# Side-chain preferences of an antibody Fv directed at a DUF3253 protein

The surface covered by the binder is largely helical, mixing small and aliphatic side chains with charged ones around a short glycine-rich loop. It belongs to a DUF3253 domain-containing protein from Methylovirgula sp. 4M-Z18.

Target sequence: MDDILIAMCADVGAEKTIDPIAAAKAAGEARGGDELAWRSLLTEVRQTAVGLARQGKLVIYRKGKPADPDDFRGVYRIGLPRSE

Starting Fv: VH: DVQLQESGPSLVKPSQTLSLTCSVTGDSITNSPWSWIRKFPGNRLEYMGYVIGKGVAVYNPSLKSRISITRDTSKNQYYLDLNSVTTEDTATYYCANIAKGYWGQGTLVTVSA VL: DIVLTQSPATLSVTPGNSVSLSCRASQSVSSYLHWYQQKSHESPRLLIKATSQRMSGIPSRFSGSGSGTDFTLSINSVETEDFGMYFCQQLYSFPFTFGGGTKLEIK

Here is the predicted structure of the unmutated complex.
């Protein structure tokens, strides 16, 4: 899971973000799951994104702004850290 | 019917780049992950990496920065480049779609001076 | 990397008897485990995906079970065309590693 989130974020670049649903779909396909397998992966995507954000490798974004990985709710996106 | 066919040289010299092509017929390479896998002498299989989406690739860390997997959607082909090969890279190379269970026939690549 | 240990390394069986092949993971892979058959000079053939989902065209004598770290491929009443190599593969965590294989041979 870590590798695919990092790869997808790198592909869109630091000025863009990815949708957790798109990440879940890509992970499900890589694991040989059927068309609906991604729904069961959304919790793992969130947990992985939180873990990577705690390490400073990715950032959780809400409404275009970085969010606290330990305290956020609702719709979110995932991206690279901006400005070193 | 879906068919995968590996093509490329069967002999590569040490320090050169091993380059292979997978030609896919009967399915689009834009629809799912497409992989390169190799089998060493002695029956050990290694998952080398895959390409997804608009060409996003994920690589086995054991290959470090030696590996590149790319694609050409207009030709429905995807590619493996493995740089700086040694005799330890001698293996049968497969292109595959693991999610759908499709495998090419495999191509033996020997790395030898 | 997740290590998959297959046992036994070689399994000799008389046709008509039933066998079980073991695959053990170094950590949980949930249900993301595939089973392959590979005969000499052939490509791997996907038999079972996601622990227990038999692929289309695979005989019903093949079945898979297990979860987490311990997985089993069962072949009920082995036939002569079943002899060859069997590999497991985990698809939980990249790289999607393979087991070392079990050779199924005629006794």
């Amino acid at each position: 899971m870590d590798d695919i989130l990092i790869a997808m974020c790198a592909d869109v670049g630091a000025e863009k973000t990815i949708d957790p649903i798109a990440a879940a779909k890509a992970a499900g396909e890589a694991r040989g799951g059927d068309e609906l397998a991604w729904r069961s992966l959304l919790t793992e995507v969130r947990q992985t994104a939180v873990g990577l954000a705690r390490q400073g490798k990715l950032v959780i974004y809400r409404k275009g702004k970085p969010a606290d990985p330990d305290d956020f709710r609702g719709v979110y996106r995932i991206g690279l850290p901006r400005s070193e | 019917d879906v068919q995968l066919q590996e093509s490329g040289p069967s002999l590569v010299k040490p320090s050169q780049t091993l380059s292979l092509t997978c030609s896919v017929t009967g399915d689009s390479i834009t629809n799912s992950p497409w992989s390169w896998i190799r089998k060493f002498p002695g029956n050990r299989l290694e998952y080398m990496g895959y390409v997804i989406g608009k060409g996003v690739a994920v690589y086995n860390p054991s290959l470090k920065s030696r590996i590149s997997i790319t694609r050409d959607t207009s030709k429905n082909q995807y590619y493996l480049d493995l740089n700086s090969v040694t005799t330890e890279d001698t293996a049968t190379y497969y292109c595959a779609n693991i999610a759908k269970g499709y495998w090419g026939q495999g191509t033996l690549v020997t790395v030898s001076a | 990397d997740i290590v998959l240990t297959q046992s036994p390394a070689t399994l000799s069986v008389t046709p008509g008897n039933s066998v079980s092949l073991s695959c053990r993971a170094s950590q949980s892979v949930s249900s993301y485990l595939h089973w392959y058959q590979q005969k000499s000079h052939e490509s791997p053939r996907l038999l079972i995906k996601a622990t227990s989902q038999r692929m289309s065209g695979i005989p019903s004598r093949f079945s898979g079970s297990g979860s987490g770290t311990d997985f089993t491929l069962s072949i009920n009443s082995v036939e002569t065309e079943d002899f060859g190599m069997y590999f497991c593969q985990q698809l939980y965590s990249f790289p999607f590693t393979f087991g070392g294989g079990t050779k199924l041979e005629i006794k």

Residues marked HC or LC belong to the antibody's heavy or light chain, and each chain is numbered sequentially. Every structure and every effect on binding described here is computed, not measured.

## 1. HC p.Pro33Ser with LC p.Tyr32Phe

The first candidate combines HC p.Pro33Ser in CDR-H1 with LC p.Tyr32Phe in CDR-L1 and is predicted to be neutral. Proline rests against target Glu29 and Ala30, whereas serine reaches only Glu29. Either LC ring meets target Arg31. A new contact between HC Ala99 and target Gly32 may offset the loss. The starting design remains the current lead.

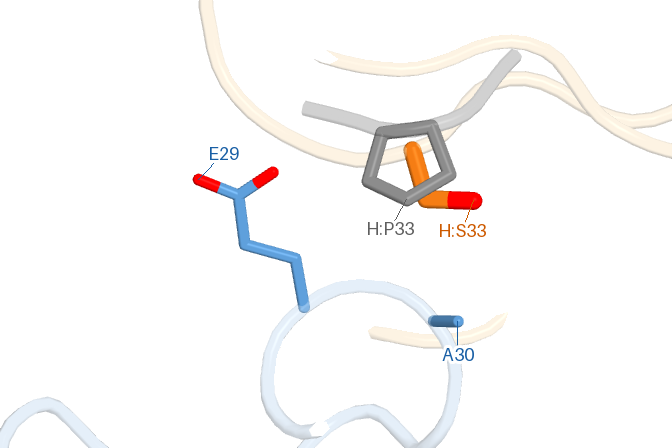
HC p.Pro33Ser beside target Glu29 and Ala30, with the old side chain gray, the new one orange and target residues blue. Each close-up shows one of several predicted models, with close polar atoms joined by dashes; the description keeps to bonds found in a majority of the models.

## 2. HC p.Ile52Leu

With HC p.Ile52Leu in CDR-H2, computed binding is essentially unchanged. Isoleucine sits against target Ala26, while leucine only grazes Ile4, Ala26 and Glu29. The looser fit appears tolerated, but isoleucine is retained.

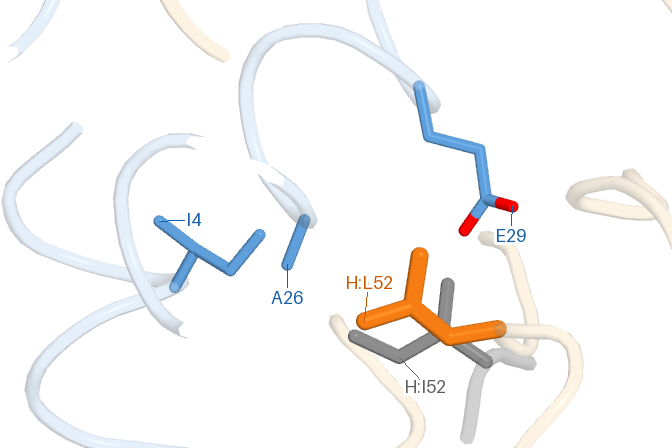
HC p.Ile52Leu with target Ile4, Ala26 and Glu29.

## 3. HC p.Pro33Leu with HC p.Ala99Asp

Pairing HC p.Pro33Leu with HC p.Ala99Asp in CDR-H3 is disfavored by the calculation. In the current lead, the proline contacts target Glu29 and Ala30, and the alanine brushes Glu29 and Gly32. The candidate cannot be placed reliably, so repulsion between the new aspartate and target Glu29 is only a conjecture.

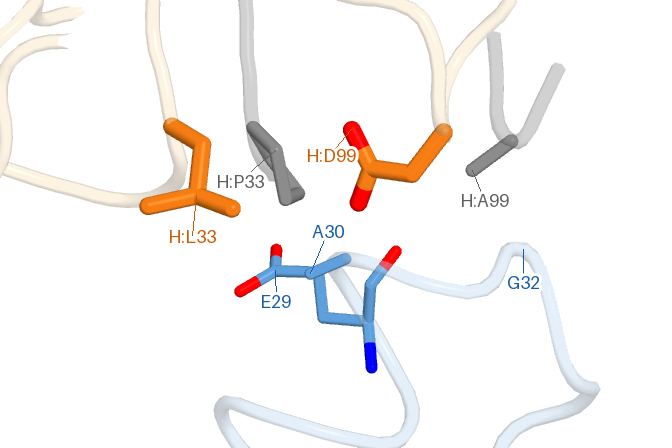
HC p.Pro33Leu and HC p.Ala99Asp near target Glu29, Ala30 and Gly32.

## 4. HC p.Pro33Val

On its own, HC p.Pro33Val ranks higher and becomes the current lead. Valine preserves proline's contacts with target Glu29 and Ala30, and HC Ala99 now meets target Gly32. The serine candidate also gains that contact but gives up Ala30, suggesting that the benefit lies in holding both.

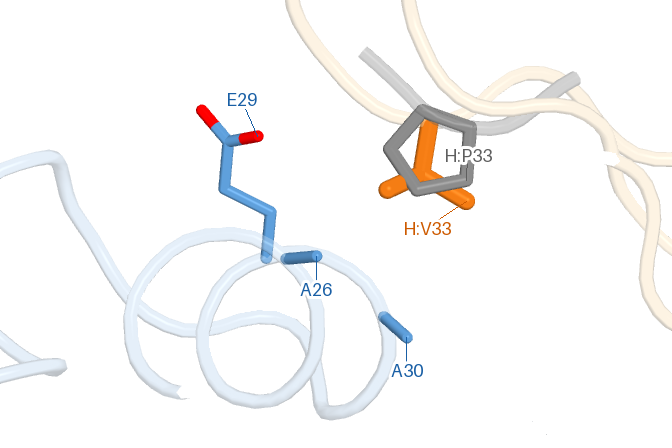
HC p.Pro33Val with target Ala26, Glu29 and Ala30.

## 5. HC p.Val33Arg with HC p.Val56Phe

The candidate carrying HC p.Val33Arg and, in CDR-H2, HC p.Val56Phe is far inferior by the score. Beforehand, HC Val33 covers target Glu29 and Ala30, and HC Val56 covers target Ala7, Met8 and Asp11. No dependable arrangement emerges afterward. Crowding against these helices is plausible, but neither mutation can be blamed individually.

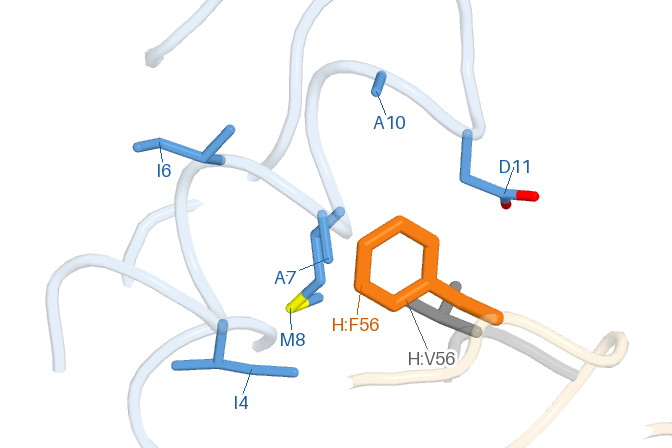
HC p.Val56Phe superimposed on the earlier design's pose, near target Ala7, Met8 and Asp11.

## 6. LC p.Tyr32Trp with LC p.Tyr92Gly

Computed binding goes up with LC p.Tyr32Trp and the CDR-L3 mutation LC p.Tyr92Gly, and both are carried forward. Where LC Tyr32 contacts only target Arg31, the broader indole also reaches Gly33 and Leu41. LC Gly92 loses the tyrosine's backbone hydrogen bond to target Arg31 and merely skims Arg31 and Glu44. Meanwhile, LC His34 gains a hydrogen bond to that arginine's backbone, and LC Phe96 settles against the same residue. Fuller enclosure of the arginine probably outweighs the lost bond.

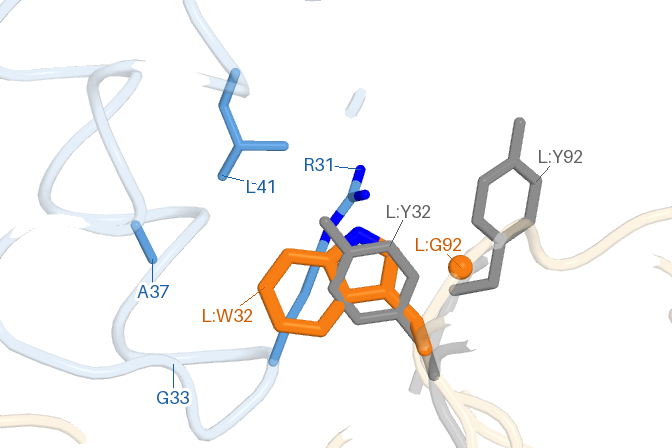
LC p.Tyr32Trp and LC p.Tyr92Gly with target Arg31, Gly33, Ala37 and Leu41.

## 7. HC p.Val33Phe

HC p.Val33Phe ranks about level with the current lead and is not adopted. The ring keeps target Ala30 but exchanges Glu29 for Ala26, and the antibody shifts. HC Tyr50 gains a hydrogen bond to target Asp3, the HC Lys54 backbone bonds to Asp11, and HC Ile52 reaches Ala7. In return, HC Tyr50, Val56 and Val58 lose their packing against target Ala30, Met8 and Asp3, respectively. Bulk thus seems to be accommodated by repositioning.

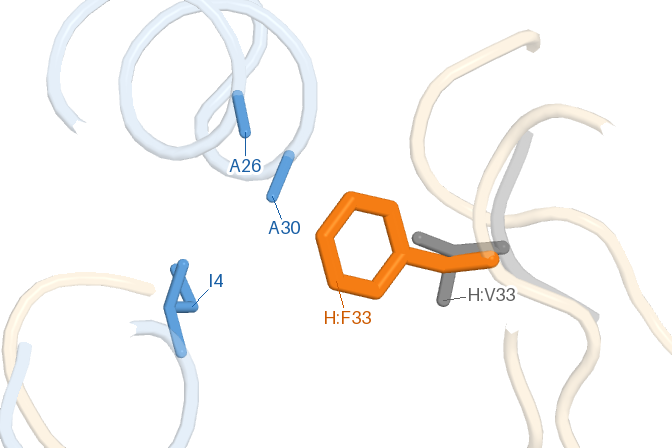
HC p.Val33Phe near target Ile4, Ala26 and Ala30, with the old binder superimposed on the new pose.

## 8. LC p.Trp32Phe

The single mutation LC p.Trp32Phe is predicted to be deleterious. The smaller ring retains target Arg31 and Leu41 but misses Gly33, and the hydrogen bond from LC His34 to the Arg31 backbone disappears. This comparison isolates a contribution from tryptophan, probably its reach across the loop.

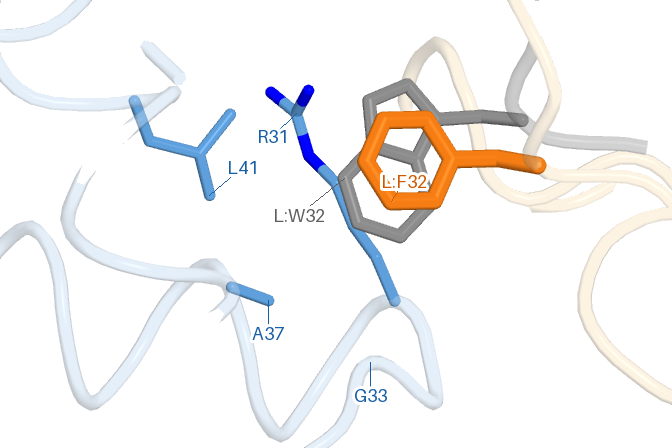
LC p.Trp32Phe with target Arg31, Gly33, Ala37 and Leu41.

## 9. HC p.Val33Ile with HC p.Val56Met

Together, HC p.Val33Ile and HC p.Val56Met rank far lower. Isoleucine matches valine's contacts with target Glu29 and Ala30. Methionine keeps target Met8 and Asp11 but loses Ala7, and HC Val58 parts from target Ile4. A poorer fit along this helix may contribute, although these modest changes do not fully explain so large a drop.

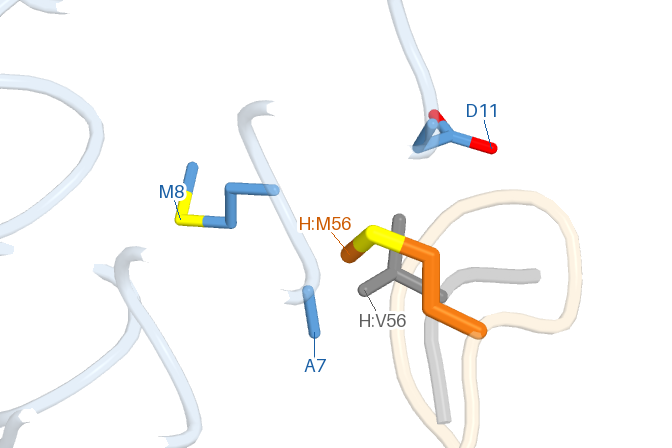
HC p.Val56Met beside target Ala7, Met8 and Asp11.

## 10. LC p.Trp32Ile with LC p.Phe96Trp

The calculation strongly disfavors LC p.Trp32Ile combined with LC p.Phe96Trp in CDR-L3. Both new side chains still touch target Arg31, but the first relinquishes Gly33 and Leu41, and the second Ala30. Touching the arginine without covering its surroundings appears insufficient.

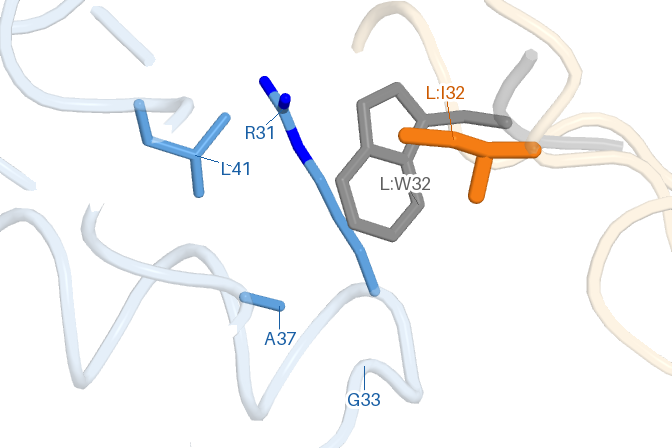
LC p.Trp32Ile with target Arg31, Gly33, Ala37 and Leu41.

## 11. HC p.Val58Ile with LC p.Trp32Asn

When HC p.Val58Ile in CDR-H2 accompanies LC p.Trp32Asn, computed binding goes down sharply. Isoleucine, like valine, lies against target Asp3 and Ile4. The small, polar asparagine makes no persistent contact in place of the indole's, and LC His34 again loses its hydrogen bond. The LC mutation is the likelier cause, though it is not tested alone.

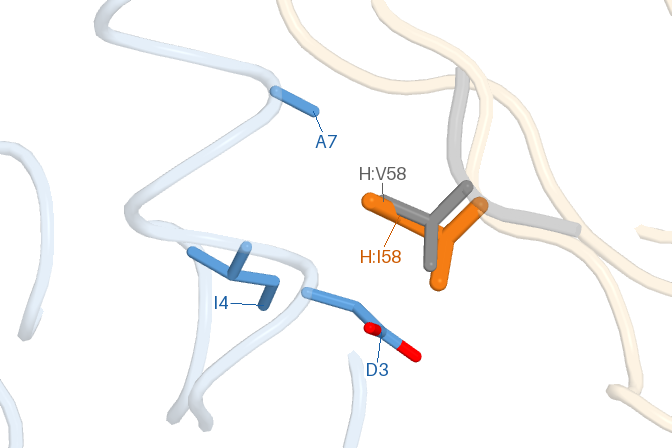
HC p.Val58Ile near target Asp3, Ile4 and Ala7.

## 12. HC p.Val33Gly with LC p.Phe94Leu

HC p.Val33Gly with LC p.Phe94Leu in CDR-L3 is inferior by the score. Lacking a side chain, glycine abandons target Ala30 and scarcely reaches Glu29, while LC Phe96 loses target Arg31. Leucine engages target Asp3 more closely than phenylalanine does, apparently without compensating.

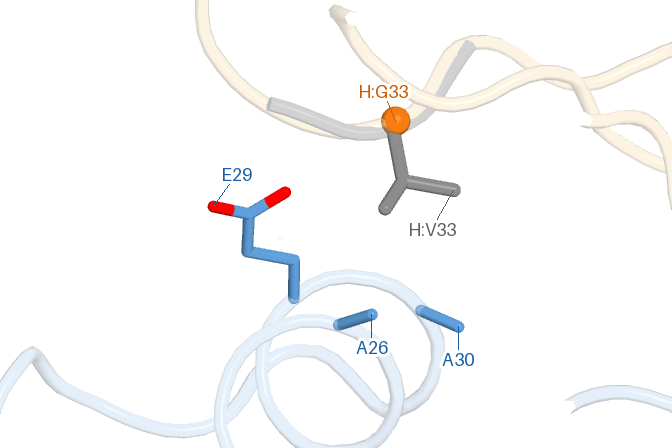
HC p.Val33Gly with target Ala26, Glu29 and Ala30.

## 13. LC p.Phe96Met

LC p.Phe96Met ranks lower than the current lead. Phenylalanine spans target Ala30 and Arg31, whereas methionine holds only Ala30. A rigid phenyl ring may fill this space better than a flexible chain.

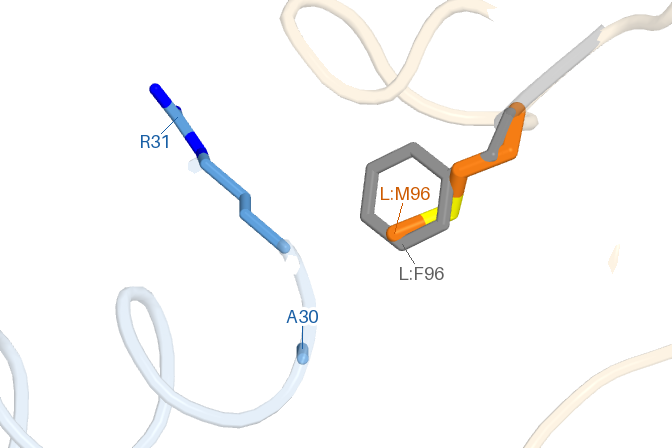
LC p.Phe96Met beside target Ala30 and Arg31.

## 14. HC p.Val56Thr with LC p.Phe94Gly

The pair HC p.Val56Thr and LC p.Phe94Gly is predicted to be beneficial, and both enter the current lead. Threonine, similar in shape to valine, preserves the contacts with target Ala7, Met8 and Asp11 and adds a hydrogen bond to Asp11. Glycine, like the phenylalanine it replaces, only grazes target Asp3. The new bond is a plausible explanation, but the two contributions are not separated.

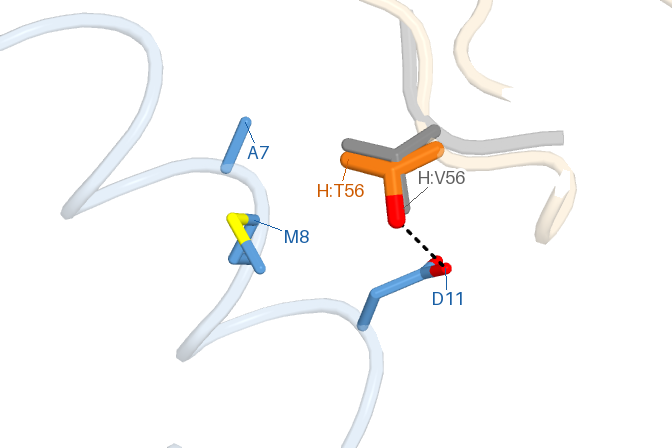
HC p.Val56Thr with target Ala7, Met8 and Asp11.

## 15. HC p.Thr30Ser with LC p.Ser31Gly

The calculation is indifferent to HC p.Thr30Ser with LC p.Ser31Gly, and neither is kept. These CDR-H1 and CDR-L1 positions make no lasting contact with the target before or after mutation, which is consistent with the result.

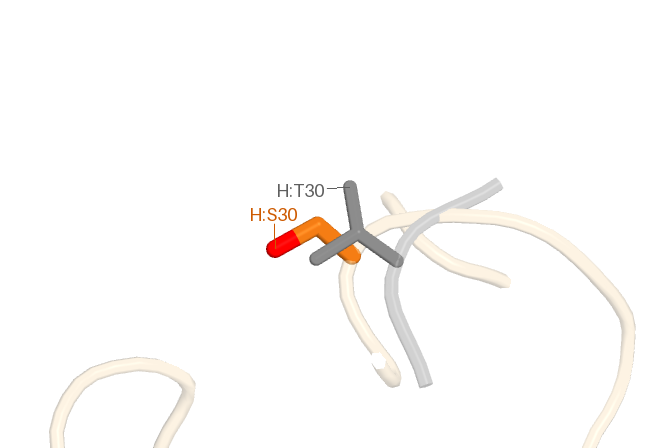
HC p.Thr30Ser, with no target residue close enough to draw.

## The resulting design and the target's preferences

The best design is candidate 14, which carries HC p.Pro33Val and p.Val56Thr with LC p.Tyr32Trp, p.Tyr92Gly and p.Phe94Gly. It ranks far higher than the starting Fv, and its interface is predicted with confidence.

Final Fv: VH: DVQLQESGPSLVKPSQTLSLTCSVTGDSITNSVWSWIRKFPGNRLEYMGYVIGKGTAVYNPSLKSRISITRDTSKNQYYLDLNSVTTEDTATYYCANIAKGYWGQGTLVTVSA VL: DIVLTQSPATLSVTPGNSVSLSCRASQSVSSWLHWYQQKSHESPRLLIKATSQRMSGIPSRFSGSGSGTDFTLSINSVETEDFGMYFCQQLGSGPFTFGGGTKLEIK

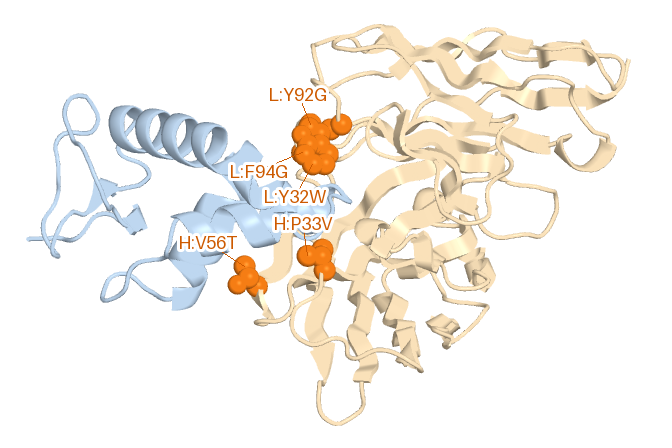
The final complex, with the target pale blue, the binder pale orange and side chains that differ from the start shown as orange spheres.

The predictions favor a binder that surrounds target Arg31 and the adjoining loop. They prefer the broad ring of tryptophan at LC 32 and phenylalanine at LC 96, supported by hydrogen bonds from LC His34 and the LC Leu91 backbone to target Arg31, and from framework LC Lys49 to target Gly32.

Along the helices, they favor compact side chains: valine at HC 33 over target Glu29 and Ala30, and threonine at HC 56, whose hydroxyl suits target Asp11. Phenylalanine at HC 33 is tolerated with a shifted pose. HC Tyr50, Ile52 and Val58 supply further packing, while LC 92 and 94 can do without aromatic rings.

The calculations argue against shrinking LC Trp32 or replacing LC Phe96 with methionine. With less certainty, because the evidence comes from paired mutations, they also discourage larger residues at HC 56, glycine, leucine, isoleucine or arginine at HC 33, tryptophan at LC 96, and aspartate at HC 99 beside target Glu29.